# Substitutions in a nanobody against an archaeal Toprim domain protein

The target is a Toprim domain-containing protein from Archaea.

Target sequence: MIDAYIEKNLKVPVIVEGAKDSEALRELGFKGKIIVFNSGLSVVAFCEELSYRESRLIILVDFDRTGSILRKRLSSLLSASIQEVDTDLWEYIRGHFPIRTVEELPSIIGLVGKEVQGNHGTRKAPRNKVK

Starting nanobody, numbered sequentially: QVQLVESGGGLVQPGGSLRLSCAASGFTPNIAFLAWFRQAPGKEREGVSWLFIRSGRTTYVDSVKDRFTISRHNANNTVYLQMNMLKPEDTAIYYCAAIERIEPDGILEFKIYWGQGTQVTVSS

In silico complex, binder last:
Amino acid sequence: MIDAYIEKNLKVPVIVEGAKDSEALRELGFKGKIIVFNSGLSVVAFCEELSYRESRLIILVDFDRTGSILRKRLSSLLSASIQEVDTDLWEYIRGHFPIRTVEELPSIIGLVGKEVQGNHGTRKAPRNKVK
Amino acid sequence: QVQLVESGGGLVQPGGSLRLSCAASGFTPNIAFLAWFRQAPGKEREGVSWLFIRSGRTTYVDSVKDRFTISRHNANNTVYLQMNMLKPEDTAIYYCAAIERIEPDGILEFKIYWGQGTQVTVSS
Repeated sequence: MIDAYIEKNLKVPVIVEGAKDSEALRELGFKGKIIVFNSGLSVVAFCEELSYRESRLIILVDFDRTGSILRKRLSSLLSASIQEVDTDLWEYIRGHFPIRTVEELPSIIGLVGKEVQGNHGTRKAPRNKVK
Repeated sequence: QVQLVESGGGLVQPGGSLRLSCAASGFTPNIAFLAWFRQAPGKEREGVSWLFIRSGRTTYVDSVKDRFTISRHNANNTVYLQMNMLKPEDTAIYYCAAIERIEPDGILEFKIYWGQGTQVTVSS
């Protein structure tokens, strides 16, 4: 999952909630454009600015309750003008890892190493039992 | 260098009006928004109104909708906040702000430049 989004990020910007989240994505190998949300802006103002600049976006904000609210607001507002608003990675991470922020991903990925290993067809993910 | 200087604050009675001005200089092409924030005693600074430089569109928090109007005069690079039907809860230090898009190493961030603030007091 994450490797596919490292590839996608080469062409599609990722929205994160803080500067430390952007550092975490760089550590994981994300090399494309990252956009940091600023809580000093209204969500409407932030989305309007992006609507002039972008056609496709990945939302990867915090995974807690306030982050879930922000994700829904961003998705709702941006979908009116943006060709693609991708929340699938956000939903995957929230459903599989006990973390609150993107900043925590490098640490948790290191602990679950087999989730990040390369070849999907030849490895067992933590979700699958190995005998 | 972005510089912002507010003026026009003062004491006003409930129901009254006041117009704040913000003299702005040193804008870069990457200034995306002009805004007013306020900080009431014992509270955190909060955004009040934003003006999108590219589109001219404006937005407001619900508590000031239909009472406050943000505007800009391009010729003299001045930002205004017209405040009508003022209430005691509008008492605060009001700050002019400019929001710049910056994009170091492919990471788009928004930097906020602040004025010094001007006091508005609404009291009977």

All structures and outcomes here are computed predictions, untested by experiment.

## p.Phe110Leu

The nanobody's Phe110, in CDR3, packs against target Asn38, Leu41, Phe46 and Glu49, and its backbone hydrogen-bonds to Asn38. With leucine here, predicted affinity decreases sharply, and the starting design remains the running best. The mutant has no reliable pose, but leucine is probably too small to fill the ring's place.

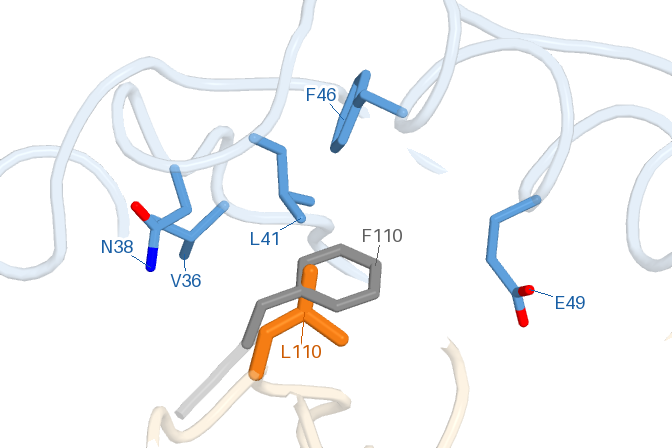
p.Phe110Leu overlaid on the earlier pose near target Leu41 and Phe46, with the old side chain gray, the new one orange and target residues blue. Only one of the repeated predictions is pictured each time, with dashes for its possible hydrogen bonds; only those that persist from model to model count as bonds in the text.

## p.Trp50Leu

In CDR2, Trp50 rests against target Leu41 and Ser42. The leucine mutant ranks far worse and is dropped. It cannot be placed with confidence either, which suggests that the broad indole ring helps seat the nanobody.

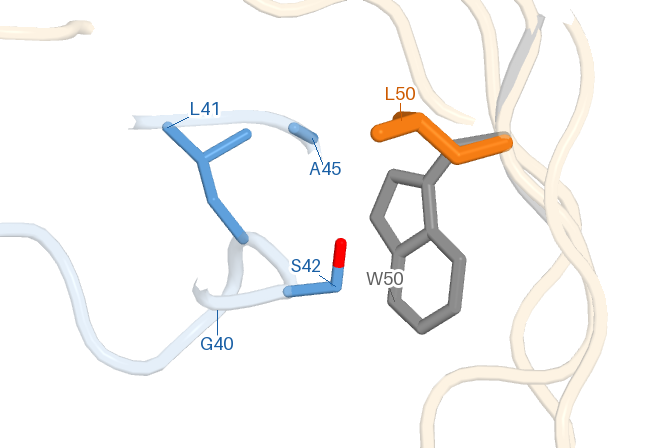
p.Trp50Leu overlaid on the earlier pose, beside target Leu41 and Ser42.

## p.Glu103Asp

Glu103 of CDR3 forms a salt bridge with target Lys33. Shortening it to aspartate is expected to hurt badly, so glutamate stays. Asp103 only grazes Lys33, while nanobody Trp50 and Arg57 lose their packing on target Leu41 and Glu48, respectively. The charge is unchanged, so reach is the likely problem.

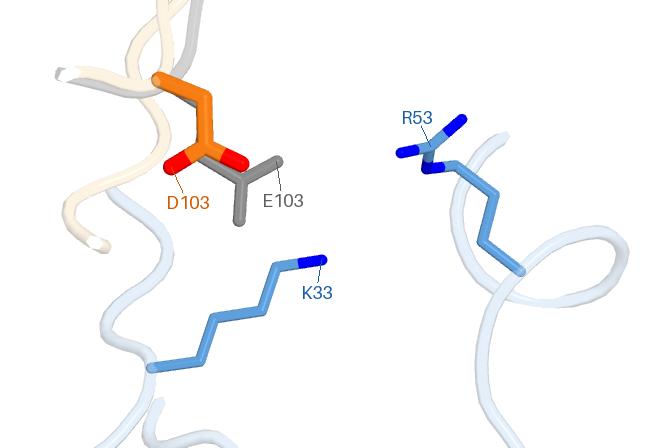
p.Glu103Asp with target Lys33 and Arg53.

## p.Ile107Val

The CDR3 residue Ile107 lies against target Ser22 and Ile34. Predicted affinity increases with valine, and this mutant becomes the running best. Val107 keeps the Ile34 contact and gives up Ser22, a change that does not by itself explain the gain.

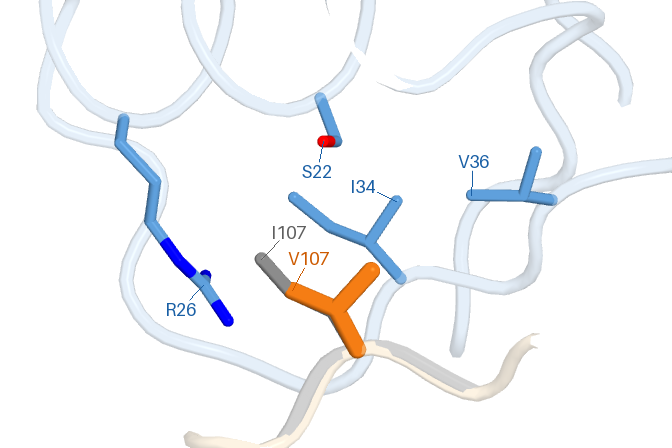
p.Ile107Val among target Ser22, Arg26, Ile34 and Val36.

## p.Ser55Met

Ser55, in CDR2, makes only glancing contact with target Glu48 and Tyr52. The methionine mutant ranks worse and is set aside. Met55 does pack on Tyr52, but ordering such a long, flexible side chain may cost more than the contact returns.

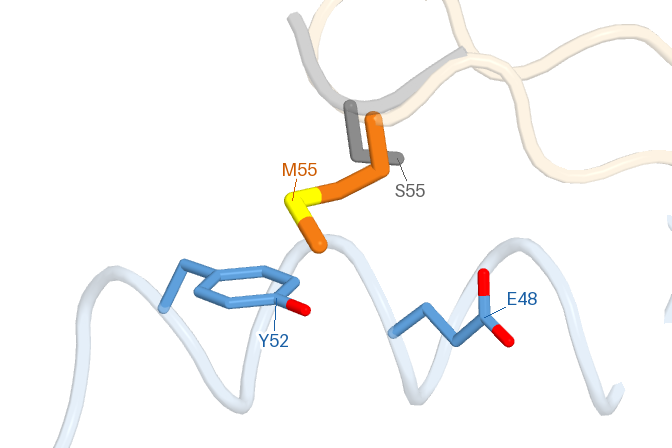
p.Ser55Met beside target Glu48 and Tyr52.

## p.Arg57Ser

Arg57 extends from CDR2 to form a salt bridge with target Glu48. Serine is expected to help, and it joins Val107 in the running best. Ser57 hydrogen-bonds to Glu48, although nanobody Phe52 stops packing on target Ala45. Perhaps a short hydroxyl group satisfies the carboxylate without the cost of immobilizing an arginine.

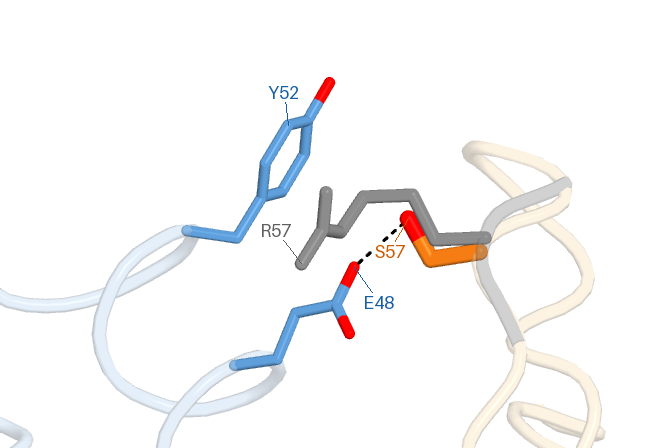
p.Arg57Ser near target Glu48 and Tyr52.

## p.Arg101Asp

Arg101 in CDR3 packs against target Glu49 and Arg53, forming a salt bridge with the former while sitting near the latter's like charge. Reversing its charge makes the mutant rank far worse, and arginine is retained.

Asp101 bridges to Arg53 but now presses a negative charge against Glu49. Nearby, nanobody Leu108 shifts its packing from target Lys33 to Arg53, and nanobody Glu103 packs on Lys33. Complementing Glu49 appears to matter more than complementing Arg53.

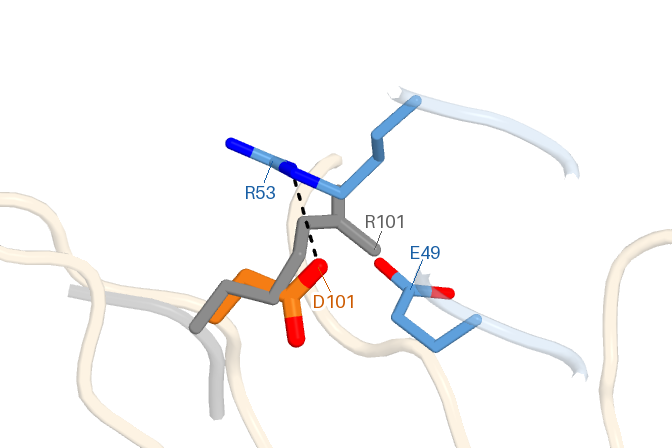
p.Arg101Asp with target Glu49 and Arg53.

## p.Leu108Pro

The side chain of Leu108, in CDR3, contacts target Lys33 and Ile35, while its backbone hydrogen-bonds to the backbone of strand residues Ile34 and Val36. With proline, predicted affinity decreases steeply, and the substitution is discarded. No dependable pose emerges. Proline has no amide hydrogen to donate and restricts the backbone, so it probably breaks the strand-like pairing.

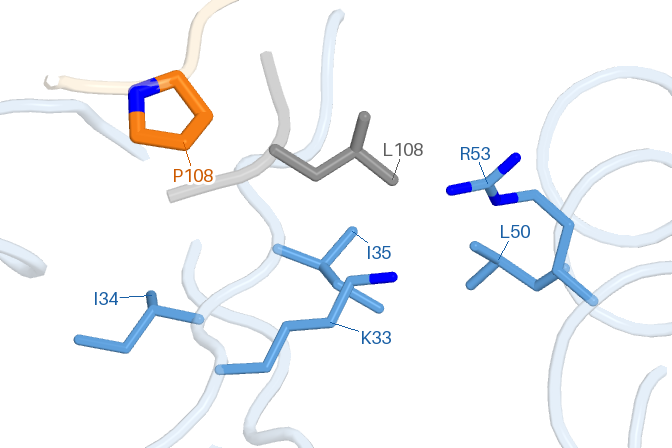
p.Leu108Pro overlaid on the earlier pose, alongside target Lys33, Ile34 and Ile35.

## p.Asp105Gln

Asp105 of CDR3 hydrogen-bonds to target Arg26 through its backbone. The glutamine mutant ranks about level with the running best and is not adopted. Gln105 makes the same bond, as one might expect for a contact that does not involve the nanobody's side chain.

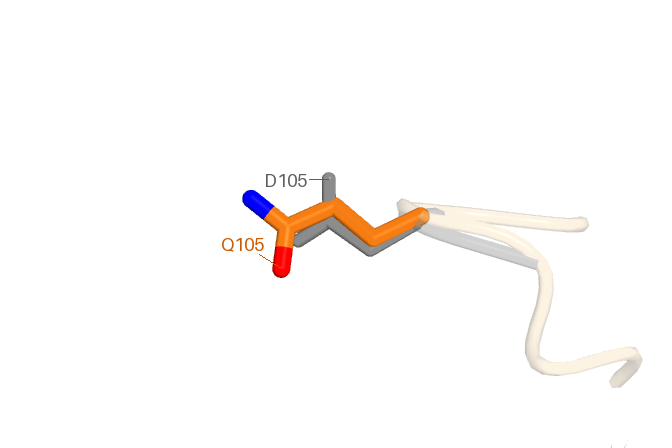
p.Asp105Gln, with no target residue near enough to be drawn.

## p.Arg101Asn

This mutant puts a neutral amide in place of nanobody Arg101, which packs on target Glu49 and Arg53 and pairs with Glu49's charge. It ranks worse, leaving the running best unchanged.

Asn101 hydrogen-bonds to Glu49 but loses the packing. Nanobody Arg54 takes up a salt bridge with Glu49, and nanobody Leu108 gains contact with Arg53, apparently without making up the loss. The order of arginine, asparagine, then aspartate suggests a preference for positive charge here.

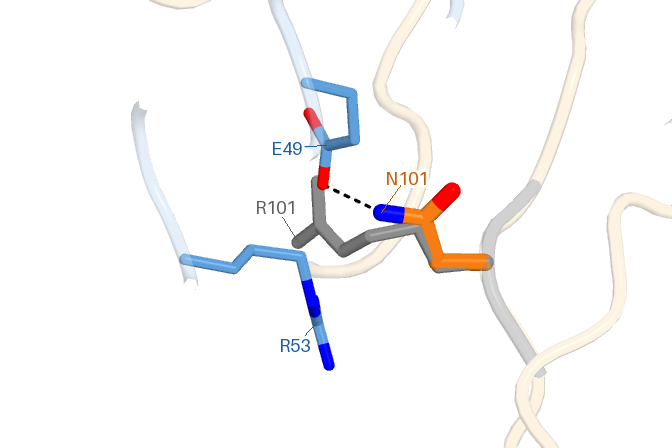
p.Arg101Asn next to target Glu49 and Arg53.

## p.Ser55Thr

In the running best, nanobody Ser55 now hydrogen-bonds to target Glu48. Threonine increases predicted affinity and is carried forward with Ser57 and Val107. Thr55 trades that bond for packing on target Tyr52. Methionine also reached this ring, so contact alone cannot be the reason; threonine may benefit from making it with a compact, less flexible side chain.

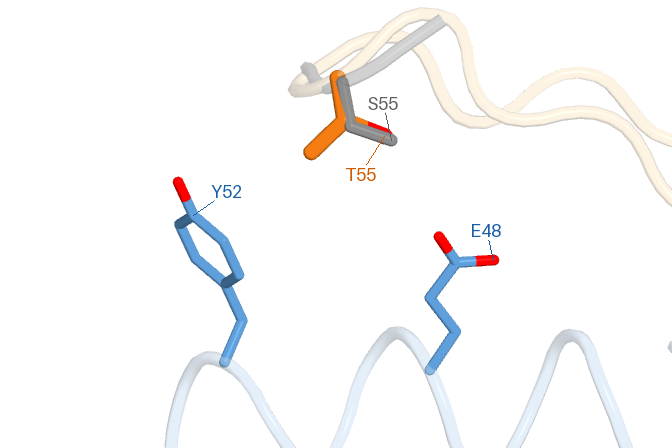
p.Ser55Thr with target Glu48 and Tyr52.

## p.Glu103Asp in the updated background

Nanobody Glu103 now forms salt bridges with both target Lys33 and Arg53. Aspartate is again expected to hurt, though less severely than before, and is not kept. Asp103 makes neither bridge and merely brushes Lys33, supporting the idea that the acid needs glutamate's length.

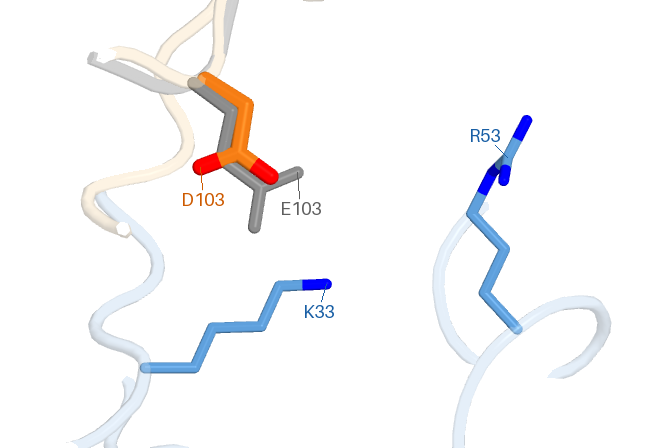
p.Glu103Asp in the updated background, near target Lys33 and Arg53.

## p.Phe52Tyr

Phe52 of CDR2 lies against Glu48 and Glu49 on a target helix. Adding a hydroxyl group decreases predicted affinity, so phenylalanine remains. The new tyrosine keeps those contacts, hydrogen-bonds to Glu49 and packs on the target's own Tyr52. However, nanobody Trp50 loses contact with target Ala45, hinting that the extra bulk disturbs neighboring packing.

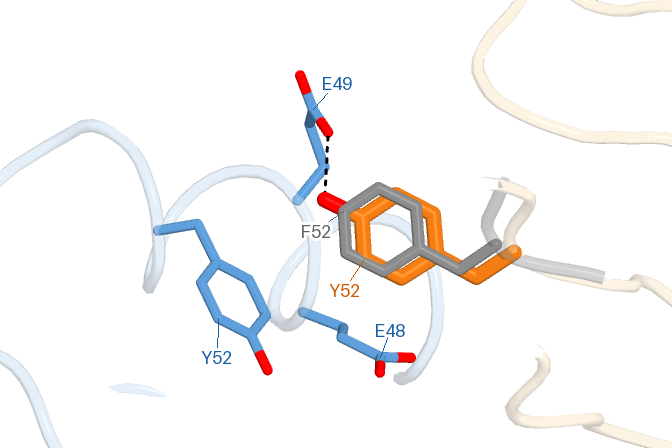
p.Phe52Tyr with target Glu48, Glu49 and Tyr52.

## p.Val107Ile

Nanobody Val107 packs on target Ile34, and this substitution restores the original isoleucine. Predicted affinity is essentially unchanged, and the running best keeps valine. Ile107 contacts target Ser22 instead of Ile34. Valine's earlier advantage therefore seems to depend on the rest of the design.

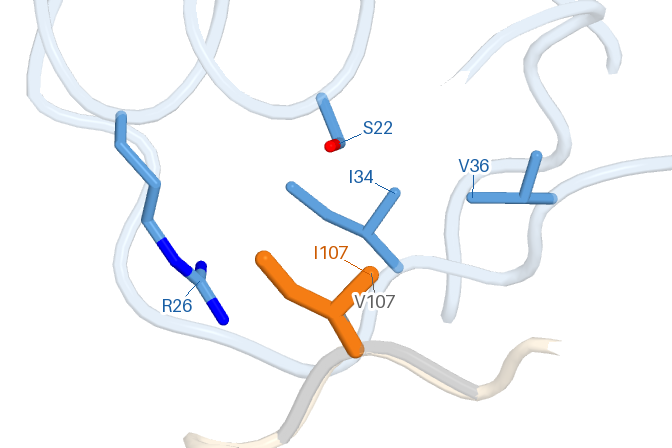
p.Val107Ile among target Ser22, Arg26, Ile34 and Val36.

## p.Phe33Tyr

In CDR1, Phe33 packs against target Leu41, Ala45 and Glu49. The tyrosine mutant ranks far worse and is not taken further.

Tyr33 retains that packing and adds hydrogen bonds to the backbone of Ala45 and Glu49, but nanobody Phe52 and Arg101 both stop packing on Glu49. The hydroxyl probably crowds a site where several side chains already meet, so the new bonds come at its neighbors' expense.

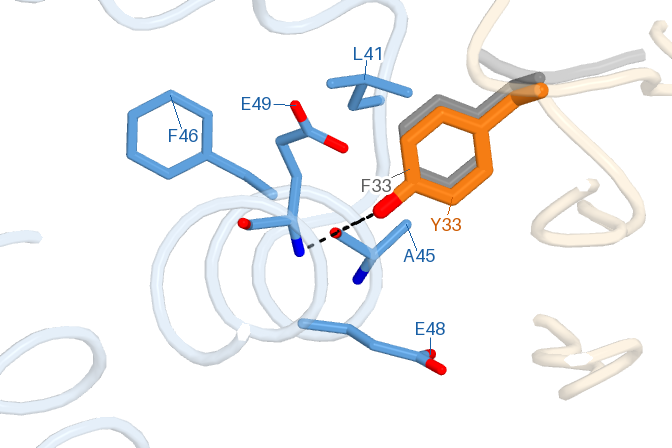
p.Phe33Tyr against target Leu41, Ala45 and Glu49.

## The final design

The best design overall carries p.Ser55Thr/p.Arg57Ser/p.Ile107Val. It ranks far better than the starting nanobody, and its interface is predicted with confidence.

Final sequence: QVQLVESGGGLVQPGGSLRLSCAASGFTPNIAFLAWFRQAPGKEREGVSWLFIRTGSTTYVDSVKDRFTISRHNANNTVYLQMNMLKPEDTAIYYCAAIERIEPDGVLEFKIYWGQGTQVTVSS

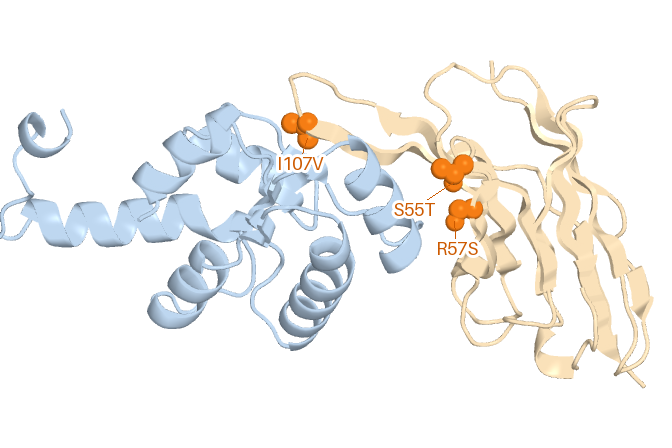
The final complex, with the target pale blue, the nanobody pale orange and side chains that differ from the start as orange spheres.

## What this target wants from a binder

The predictions favor aromatic side chains around target Leu41 and the adjoining helix. Nanobody Phe33, Trp50 and Phe110 all pack on Leu41, with Phe52 nearby against Glu48 and Glu49. Shrinking position 50 or 110 to leucine is expected to hurt greatly. Tyrosine is disfavored at position 52 and especially at 33, despite its added hydrogen bonds.

In CDR3, the modelled backbone of Gly106 and Leu108 pairs with the target strand at Ile34 and Val36, so proline is best avoided at 108. The preferred charges are a long basic side chain at 101, facing target Glu49, and glutamate rather than aspartate at 103, reaching target Lys33 and Arg53.

The predicted gains come from smaller or compact side chains: threonine rather than methionine at 55 against target Tyr52, serine at 57 hydrogen-bonding to target Glu48, and valine at 107 against target Ile34, although isoleucine does about as well in the final background. Position 105 contacts the target through its backbone and accepts either aspartate or glutamine.